# Reshaping a nanobody against a Bacillaceae tetratricopeptide repeat protein

Let's begin with a methionine. It sat on a helix of our target, a Bacillaceae protein containing a tetratricopeptide repeat group 5 domain, and offered its flexible, oily side chain to a nanobody. All the structures and binding effects I'll describe came from computational prediction, and none was measured in a laboratory.

Here is the target: MSNKEYDEAKVMLEAMINDSPEDPVINYHCAAVNDALGYETKAIPYYRRALENGVSGDLREAAYIQLGSSYRCIGEYDFAGEVLEKGLSEFPENPAMKVFYNMTLYNKGDHKKAFTNMLADLVSGSSEEWIRKYEKALRFYSEDVDKVWR

And the starting nanobody: QVQLQESGGGLVQPGGSLRLSCAASGFISDDSIMSWVRQAPGEGREWVSSIKPSNGNTYYDDSVKGRFTIARDNVKNTLYLLMDSLKSDDTAVYYCTTLLPDSPPWTTPLVWGQGTQVTVSS

Predicted complex (target, then binder):
Amino acid sequence: MSNKEYDEAKVMLEAMINDSPEDPVINYHCAAVNDALGYETKAIPYYRRALENGVSGDLREAAYIQLGSSYRCIGEYDFAGEVLEKGLSEFPENPAMKVFYNMTLYNKGDHKKAFTNMLADLVSGSSEEWIRKYEKALRFYSEDVDKVWR
Amino acid sequence: QVQLQESGGGLVQPGGSLRLSCAASGFISDDSIMSWVRQAPGEGREWVSSIKPSNGNTYYDDSVKGRFTIARDNVKNTLYLLMDSLKSDDTAVYYCTTLLPDSPPWTTPLVWGQGTQVTVSS
Repeated sequence: MSNKEYDEAKVMLEAMINDSPEDPVINYHCAAVNDALGYETKAIPYYRRALENGVSGDLREAAYIQLGSSYRCIGEYDFAGEVLEKGLSEFPENPAMKVFYNMTLYNKGDHKKAFTNMLADLVSGSSEEWIRKYEKALRFYSEDVDKVWR
Repeated sequence: QVQLQESGGGLVQPGGSLRLSCAASGFISDDSIMSWVRQAPGEGREWVSSIKPSNGNTYYDDSVKGRFTIARDNVKNTLYLLMDSLKSDDTAVYYCTTLLPDSPPWTTPLVWGQGTQVTVSS
């Protein structure tokens, strides 16, 4: 979709949201269009309203990830962490959400935890033969990646 | 893949009526937004009306409120625009479009039909 088509979608959605300002699906679409245009600060309130007003299913999973990402983009790492933690309480197995959460942990300075989580998720989620072959070793070393063995 | 095909356009006198149809092929999620958009010669595209499939709520540009009615037939997977009290200013190509729920948003799938001509002239 070109920027012109995003602008056209934005006109439609702005007209709809004036009549239905709390509709979760319309708010999600308003957020997504602003996000696609690179206006994260504008997208954030729309994502928040979509979640608060009960957007569901795939859109709810997407809204958690995309709101968290928008907060990360503007440097609001505490808000990003909060929204992604809530998203993971509802969707604990969403792999993209886990990645965004761990990137947020990294941004907040919790580097070891972020790395350990990402390694565990890689091992659990991979069907690659060589990763499976070394699963036990990878899990063992992930418990303390800095440990020196003598 | 969603495909949209409009029909029902034509020549009509001022004050007349037309019904446009948009046949959709493929699945349209309840989280989509279905719309009519029009383009007069030499003009940009102008939003006309939208419907939200999940609850049937309808939305209209001020220029068409009270004259146009958007409706959807879920069984036939068809979107309609009933146009009454037509004016010369309503002359345009009318497009059916659907905003699909996309994630991530930078791949947003706004699906367009090919358009149908409506001409209002005396």

Numbering runs sequentially along each chain, without an antibody scheme. Our methionine, target M16, lay against the binder's CDR1 and CDR2 loops, while CDR3 reached toward target Y6 and L59.

## I33L/D102L

In this mutant, the predicted bond with the target was weaker than in the starting design. In CDR1, leucine 33 met target M16 and H29, as isoleucine had. In CDR3, leucine 102 kept a backbone hydrogen bond to target Y28 and added packing against Y6, A32 and V33. Those contacts didn't explain the decline, and both substitutions were dropped.

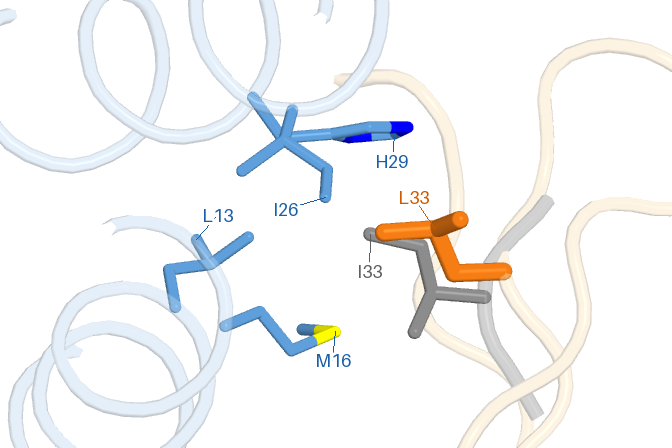
Here is I33L, with the old side chain gray, the new one orange, and target L13, M16, I26 and H29 blue. Each close-up shows one of several predicted models, with close polar atoms joined by dashes; only those that persist from model to model count as bonds in the text.

## K52L/T108I

Here the modelled interaction was strengthened. CDR2 position 52 gave up a salt bridge to target D23, and its leucine lay against V25 and I26, while binder N55 gained a hydrogen bond to D23. In CDR3, a loosely engaged threonine became an isoleucine resting on target Y6 and V33. Either hydrophobic match may have helped, and both were carried forward.

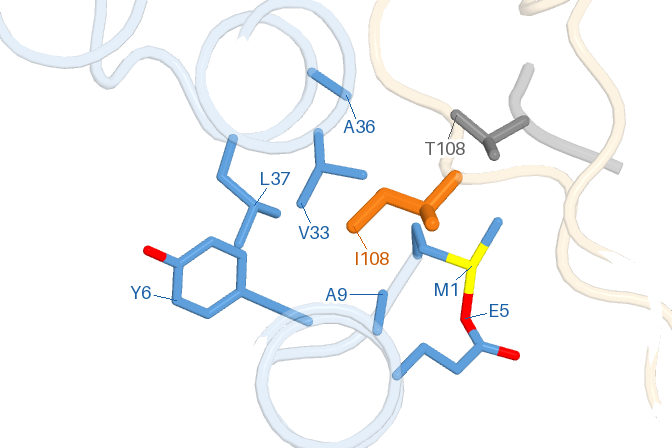
This is T108I, with target residues including Y6 and V33.

## P101Y/P109Q

Carrying these CDR3 substitutions, the binder was predicted to interact far more weakly than the best design so far. Proline 101 had touched target L59; tyrosine also reached Y28 and hydrogen-bonded to H29. Position 109 still only grazed target M1. Contacts with target M12 and E8 disappeared elsewhere, so perhaps removing two rigid prolines unsettled the loop.

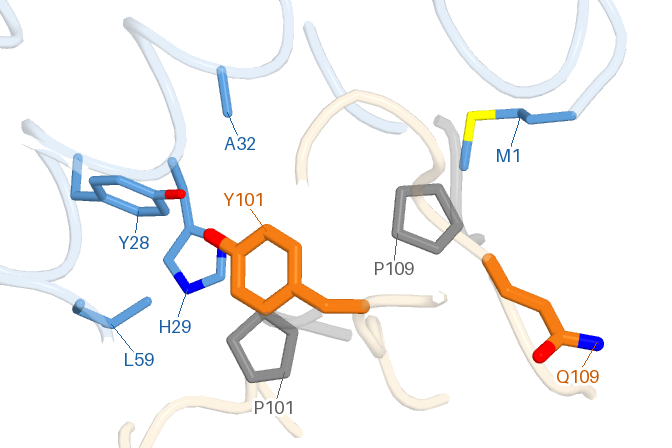
P101Y/P109Q appears with target M1, Y28, H29 and L59.

## P109Q/L110V

This pair left the binder about as sticky as before in the prediction, and wasn't retained. Glutamine 109 settled against target M1, which proline had only brushed, while position 110 stayed marginal. Gains and losses elsewhere may have cancelled out.

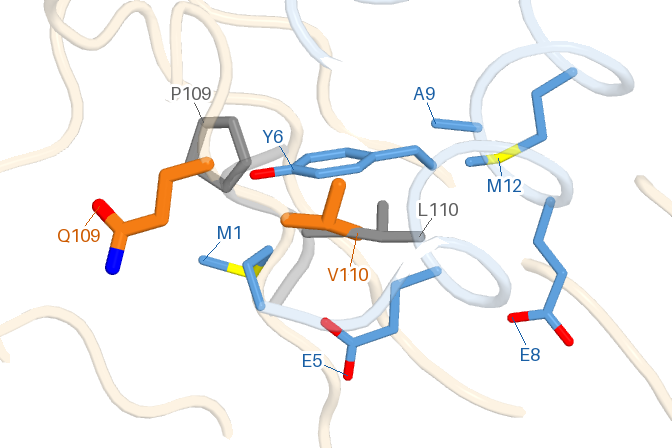
We see P109Q/L110V with target M1, E5, Y6 and A9.

## P101Y/L110V

In this mutant, the computed bond was weaker than in the best design so far. Tyrosine 101 kept proline's contact with target L59 and added a hydrogen bond to D58, but valine 110 lost even leucine's faint contacts. An extra hydrogen bond, then, guaranteed nothing.

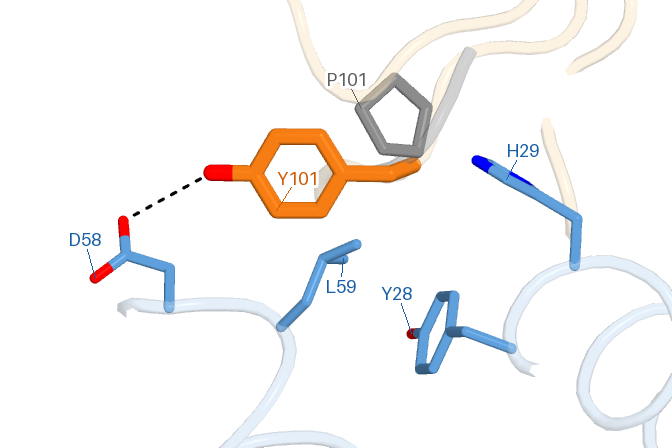
P101Y is shown with target Y28, H29, D58 and L59.

## W106A/P109Q

The predicted interaction was strengthened, and both substitutions stayed. Binder W106 had leaned on target A36; alanine instead made a backbone hydrogen bond to target Y6, and neighbouring binder T107 bonded to the backbone of target A32. Position 109 remained peripheral. Shedding the bulky ring may have let CDR3 settle, though W106A was never tested alone.

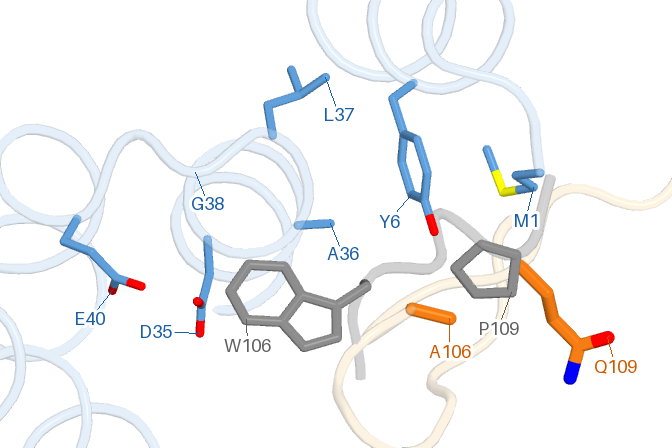
Here is W106A/P109Q, with target residues including M1, Y6 and A36.

## Y59H/I108L

With this pair, the binder's modelled interaction was far weaker than that of the best design so far. In CDR2, Y59 had covered target M16, D19, S20 and I26, hydrogen-bonding to S20. The smaller histidine managed only I26 and a hydrogen bond to D19. Leucine 108 held target Y6 and V33 but released M1. I suspect the lost tyrosine coverage, although binder N55 also let go of target D23.

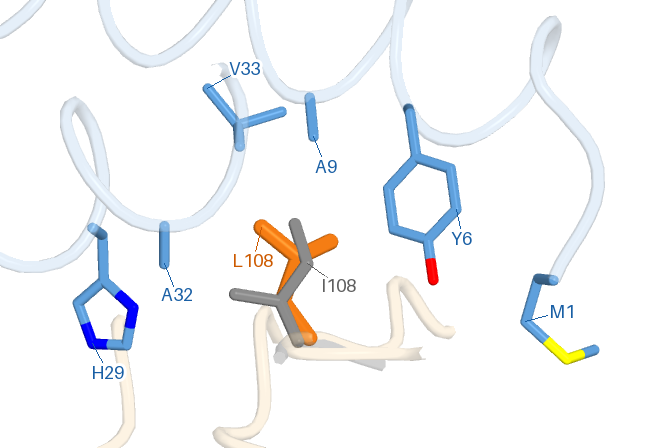
I108L appears with target M1, Y6, A32 and V33.

## I33Q/N55T

These substitutions made the binder much less sticky in the prediction. Glutamine 33 kept target M16 but lost H29, and threonine 55 lost asparagine's hydrogen bond to target D23. A polar amide plausibly suited the methionine's surroundings poorly, and threonine may have lacked the reach.

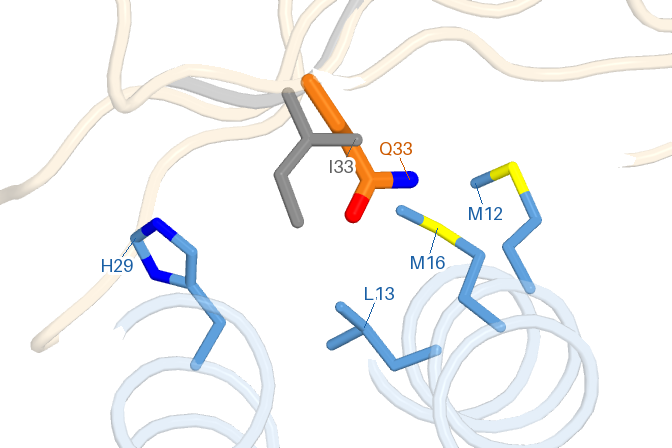
This is I33Q with target M12, L13, M16 and H29.

## S35G/T97S

In this mutant, the expected bond was about as strong as in the best design so far, which stayed unchanged. Binder S35 in CDR1 and T97 in CDR3 had only skimmed target M12, and their smaller replacements made no lasting contact. There was apparently little to lose.

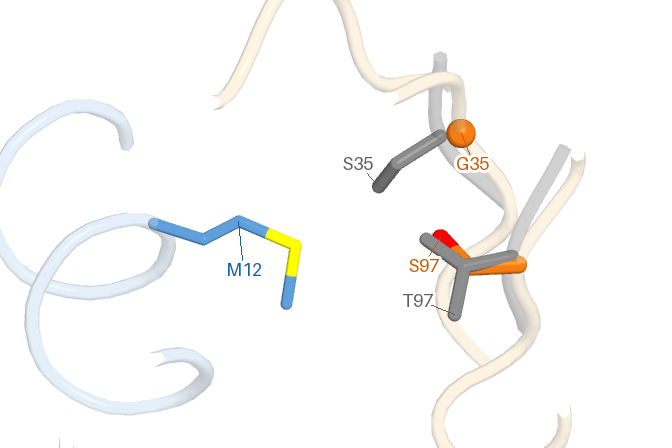
S35G/T97S is shown beside target M12.

## P101Y/S103K/P105L

Here the computed interaction was strengthened, and all three were carried forward. Where proline 101 had met target H29 and L59, tyrosine spread across Y28, D58, L59 and A62. Lysine 103 replaced an unengaged serine and formed a salt bridge with target D58, while position 105 lost its light touch on target A36.

Remember that P101Y had appeared in two weaker mutants. The new charge pair may have made the difference, but the surrounding loop had changed too, so we can't assign the credit.

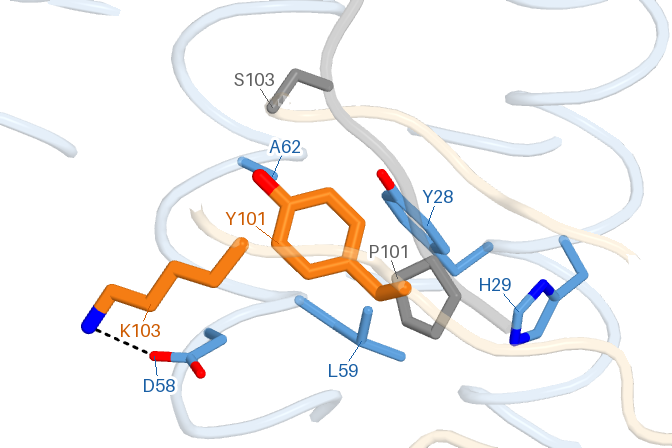
We see P101Y/S103K with target Y28, H29, D58, L59 and A62.

## L52W/L110I

Carrying this pair, the binder formed a far weaker predicted interaction than the best design so far. Leucine 52 had rested on target M16 and I26; tryptophan kept I26 but traded M16 for V25 and H29. Position 110 moved from target M1 to E5. The large ring may have crowded CDR2, since binder N55 and Y59 lost their respective hydrogen bonds to target D23 and S20.

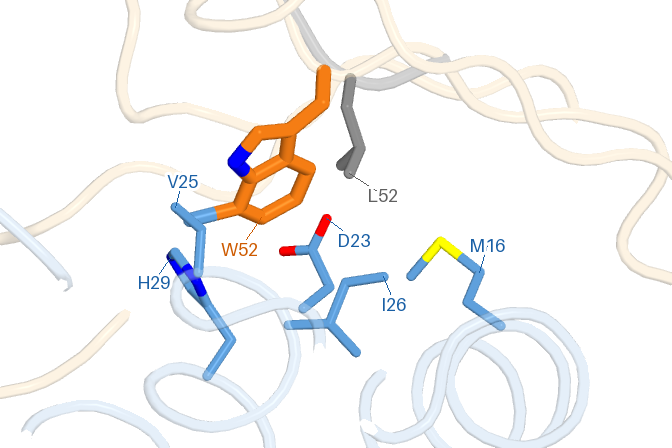
Here is L52W with target M16, D23, V25, I26 and H29.

## S54W/L99V

This pair rendered the modelled binder less sticky. In CDR2, tryptophan 54 engaged target D23, P24 and V25, with a hydrogen bond to D23, where serine had hardly reached V25. But shortening CDR3's L99 to valine surrendered target M1 and L13, leaving H29. That lost hydrophobic packing may have outweighed the gain.

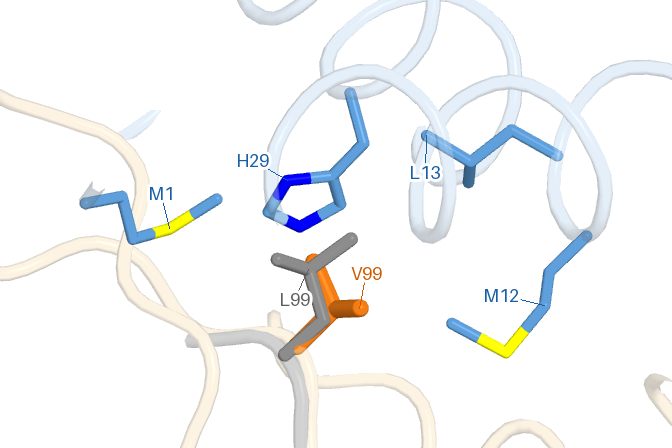
L99V appears with target M1, M12, L13 and H29.

## D30E/I33H/Y101D

In this mutant, the predicted bond was far weaker than in the best design so far. The binder shifted on the target. Position 30 lost a glancing contact with target V25, and histidine 33 kept target M16 but exchanged H29 for V25 and I26. Aspartate 101 abandoned tyrosine's whole patch and hydrogen-bonded to target H29. An acid near target D58 was plausibly unwelcome, though the three effects couldn't be separated.

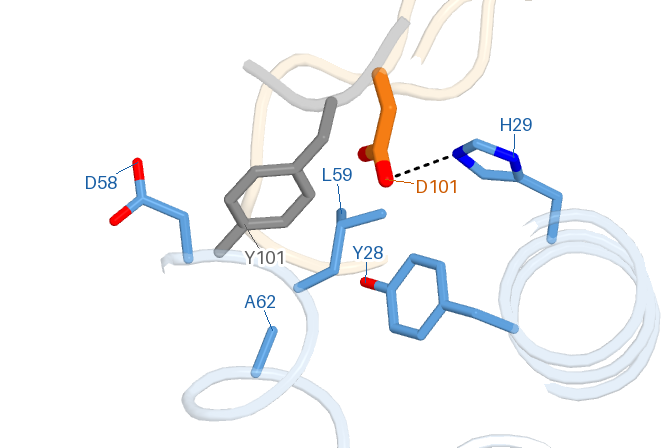
This is Y101D with target Y28, H29, D58, L59 and A62.

## S50W/Q109L

The computed interaction was weakened. In CDR2, tryptophan 50 added target A15 to serine's contact with M16, and leucine 109 met target M1 more closely than glutamine had. However, binder W47 lost target A15, and binder L52 lost M16. The tryptophan seemed to gain its place by displacing its neighbours.

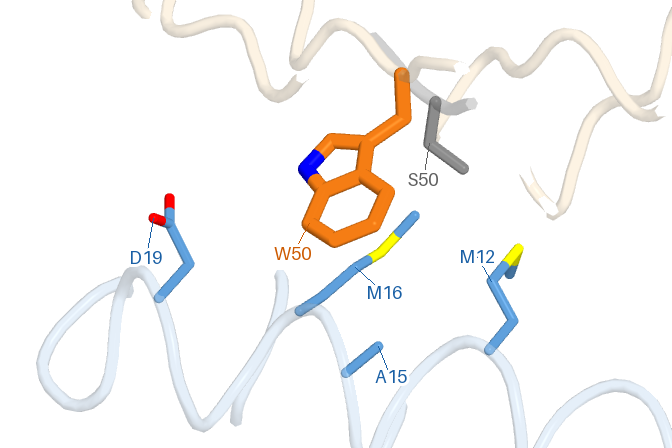
S50W is shown with target M12, A15, M16 and D19.

## D30V/D31I

With these CDR1 substitutions, the binder's expected interaction was far weaker than that of the best design so far. Valine 30 lost aspartate's slight touch on target V25. Isoleucine 31 kept the backbone hydrogen bond to target H29 and the packing against L59, and even removed a like-charge encounter with D58. Locally, little explained the drop. The cost may have arisen in CDR2, where L52, N55 and Y59 lost their usual packing or hydrogen bonds with target M16, D23 and S20, respectively.

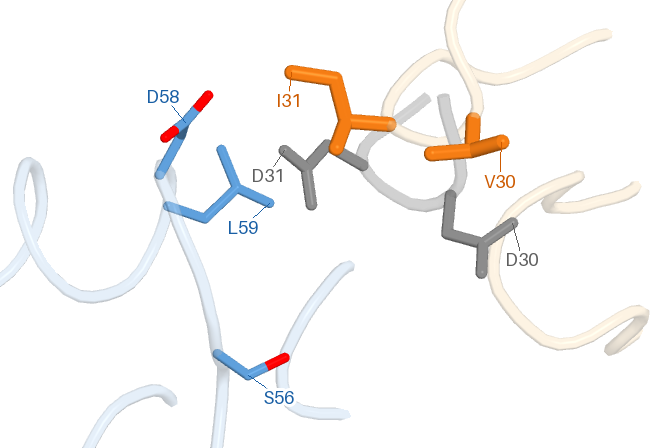
We see D30V/D31I with target S56, D58 and L59.

## What this target wanted

The best design overall carried K52L/P101Y/S103K/P105L/W106A/T108I/P109Q and was predicted to bind far better than the start, in a confidently modelled complex.

Here is its sequence: QVQLQESGGGLVQPGGSLRLSCAASGFISDDSIMSWVRQAPGEGREWVSSILPSNGNTYYDDSVKGRFTIARDNVKNTLYLLMDSLKSDDTAVYYCTTLLYDKPLATIQLVWGQGTQVTVSS

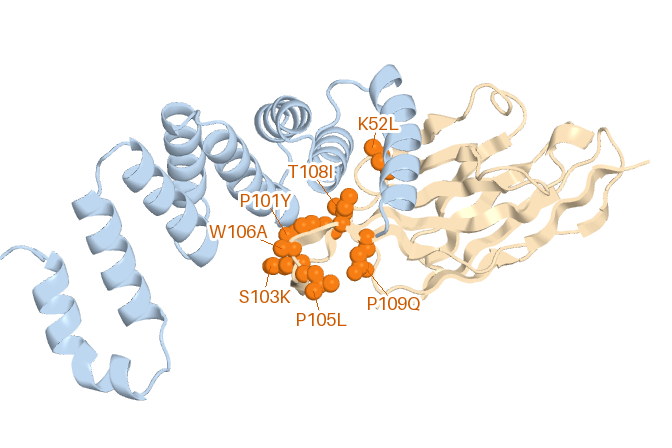
This is the whole complex, with the target pale blue, the binder pale orange, and the substituted side chains as orange spheres.

So what did the predictions favor? Around target M16 and I26, they favored medium-sized hydrophobic side chains at binder positions 33 and 52, a small residue at 50, and tyrosine at 59. Hydrogen bonds from binder N55 to target D23 and binder Y59 to target S20 edged that patch. From the framework, W47 covered target M12 and A15, and R45 paired with target E8, though neither was varied.

In CDR3, they favored leucine 99 reaching target L13, isoleucine 108 on target Y6 and V33, and a small residue at 106. Tyrosine 101 by target L59 was favored only in a loop that also offered lysine 103 to target D58.

Because substitutions came in groups, these preferences remain inferences. With that caution, the predictions argued against tryptophans at binder positions 50, 52 and 54, polar residues at 33, an acid at 101, and hydrophobic replacements for the aspartates at 30 and 31. Above all, they disfavored mutants that disturbed CDR2's established hydrogen bonds.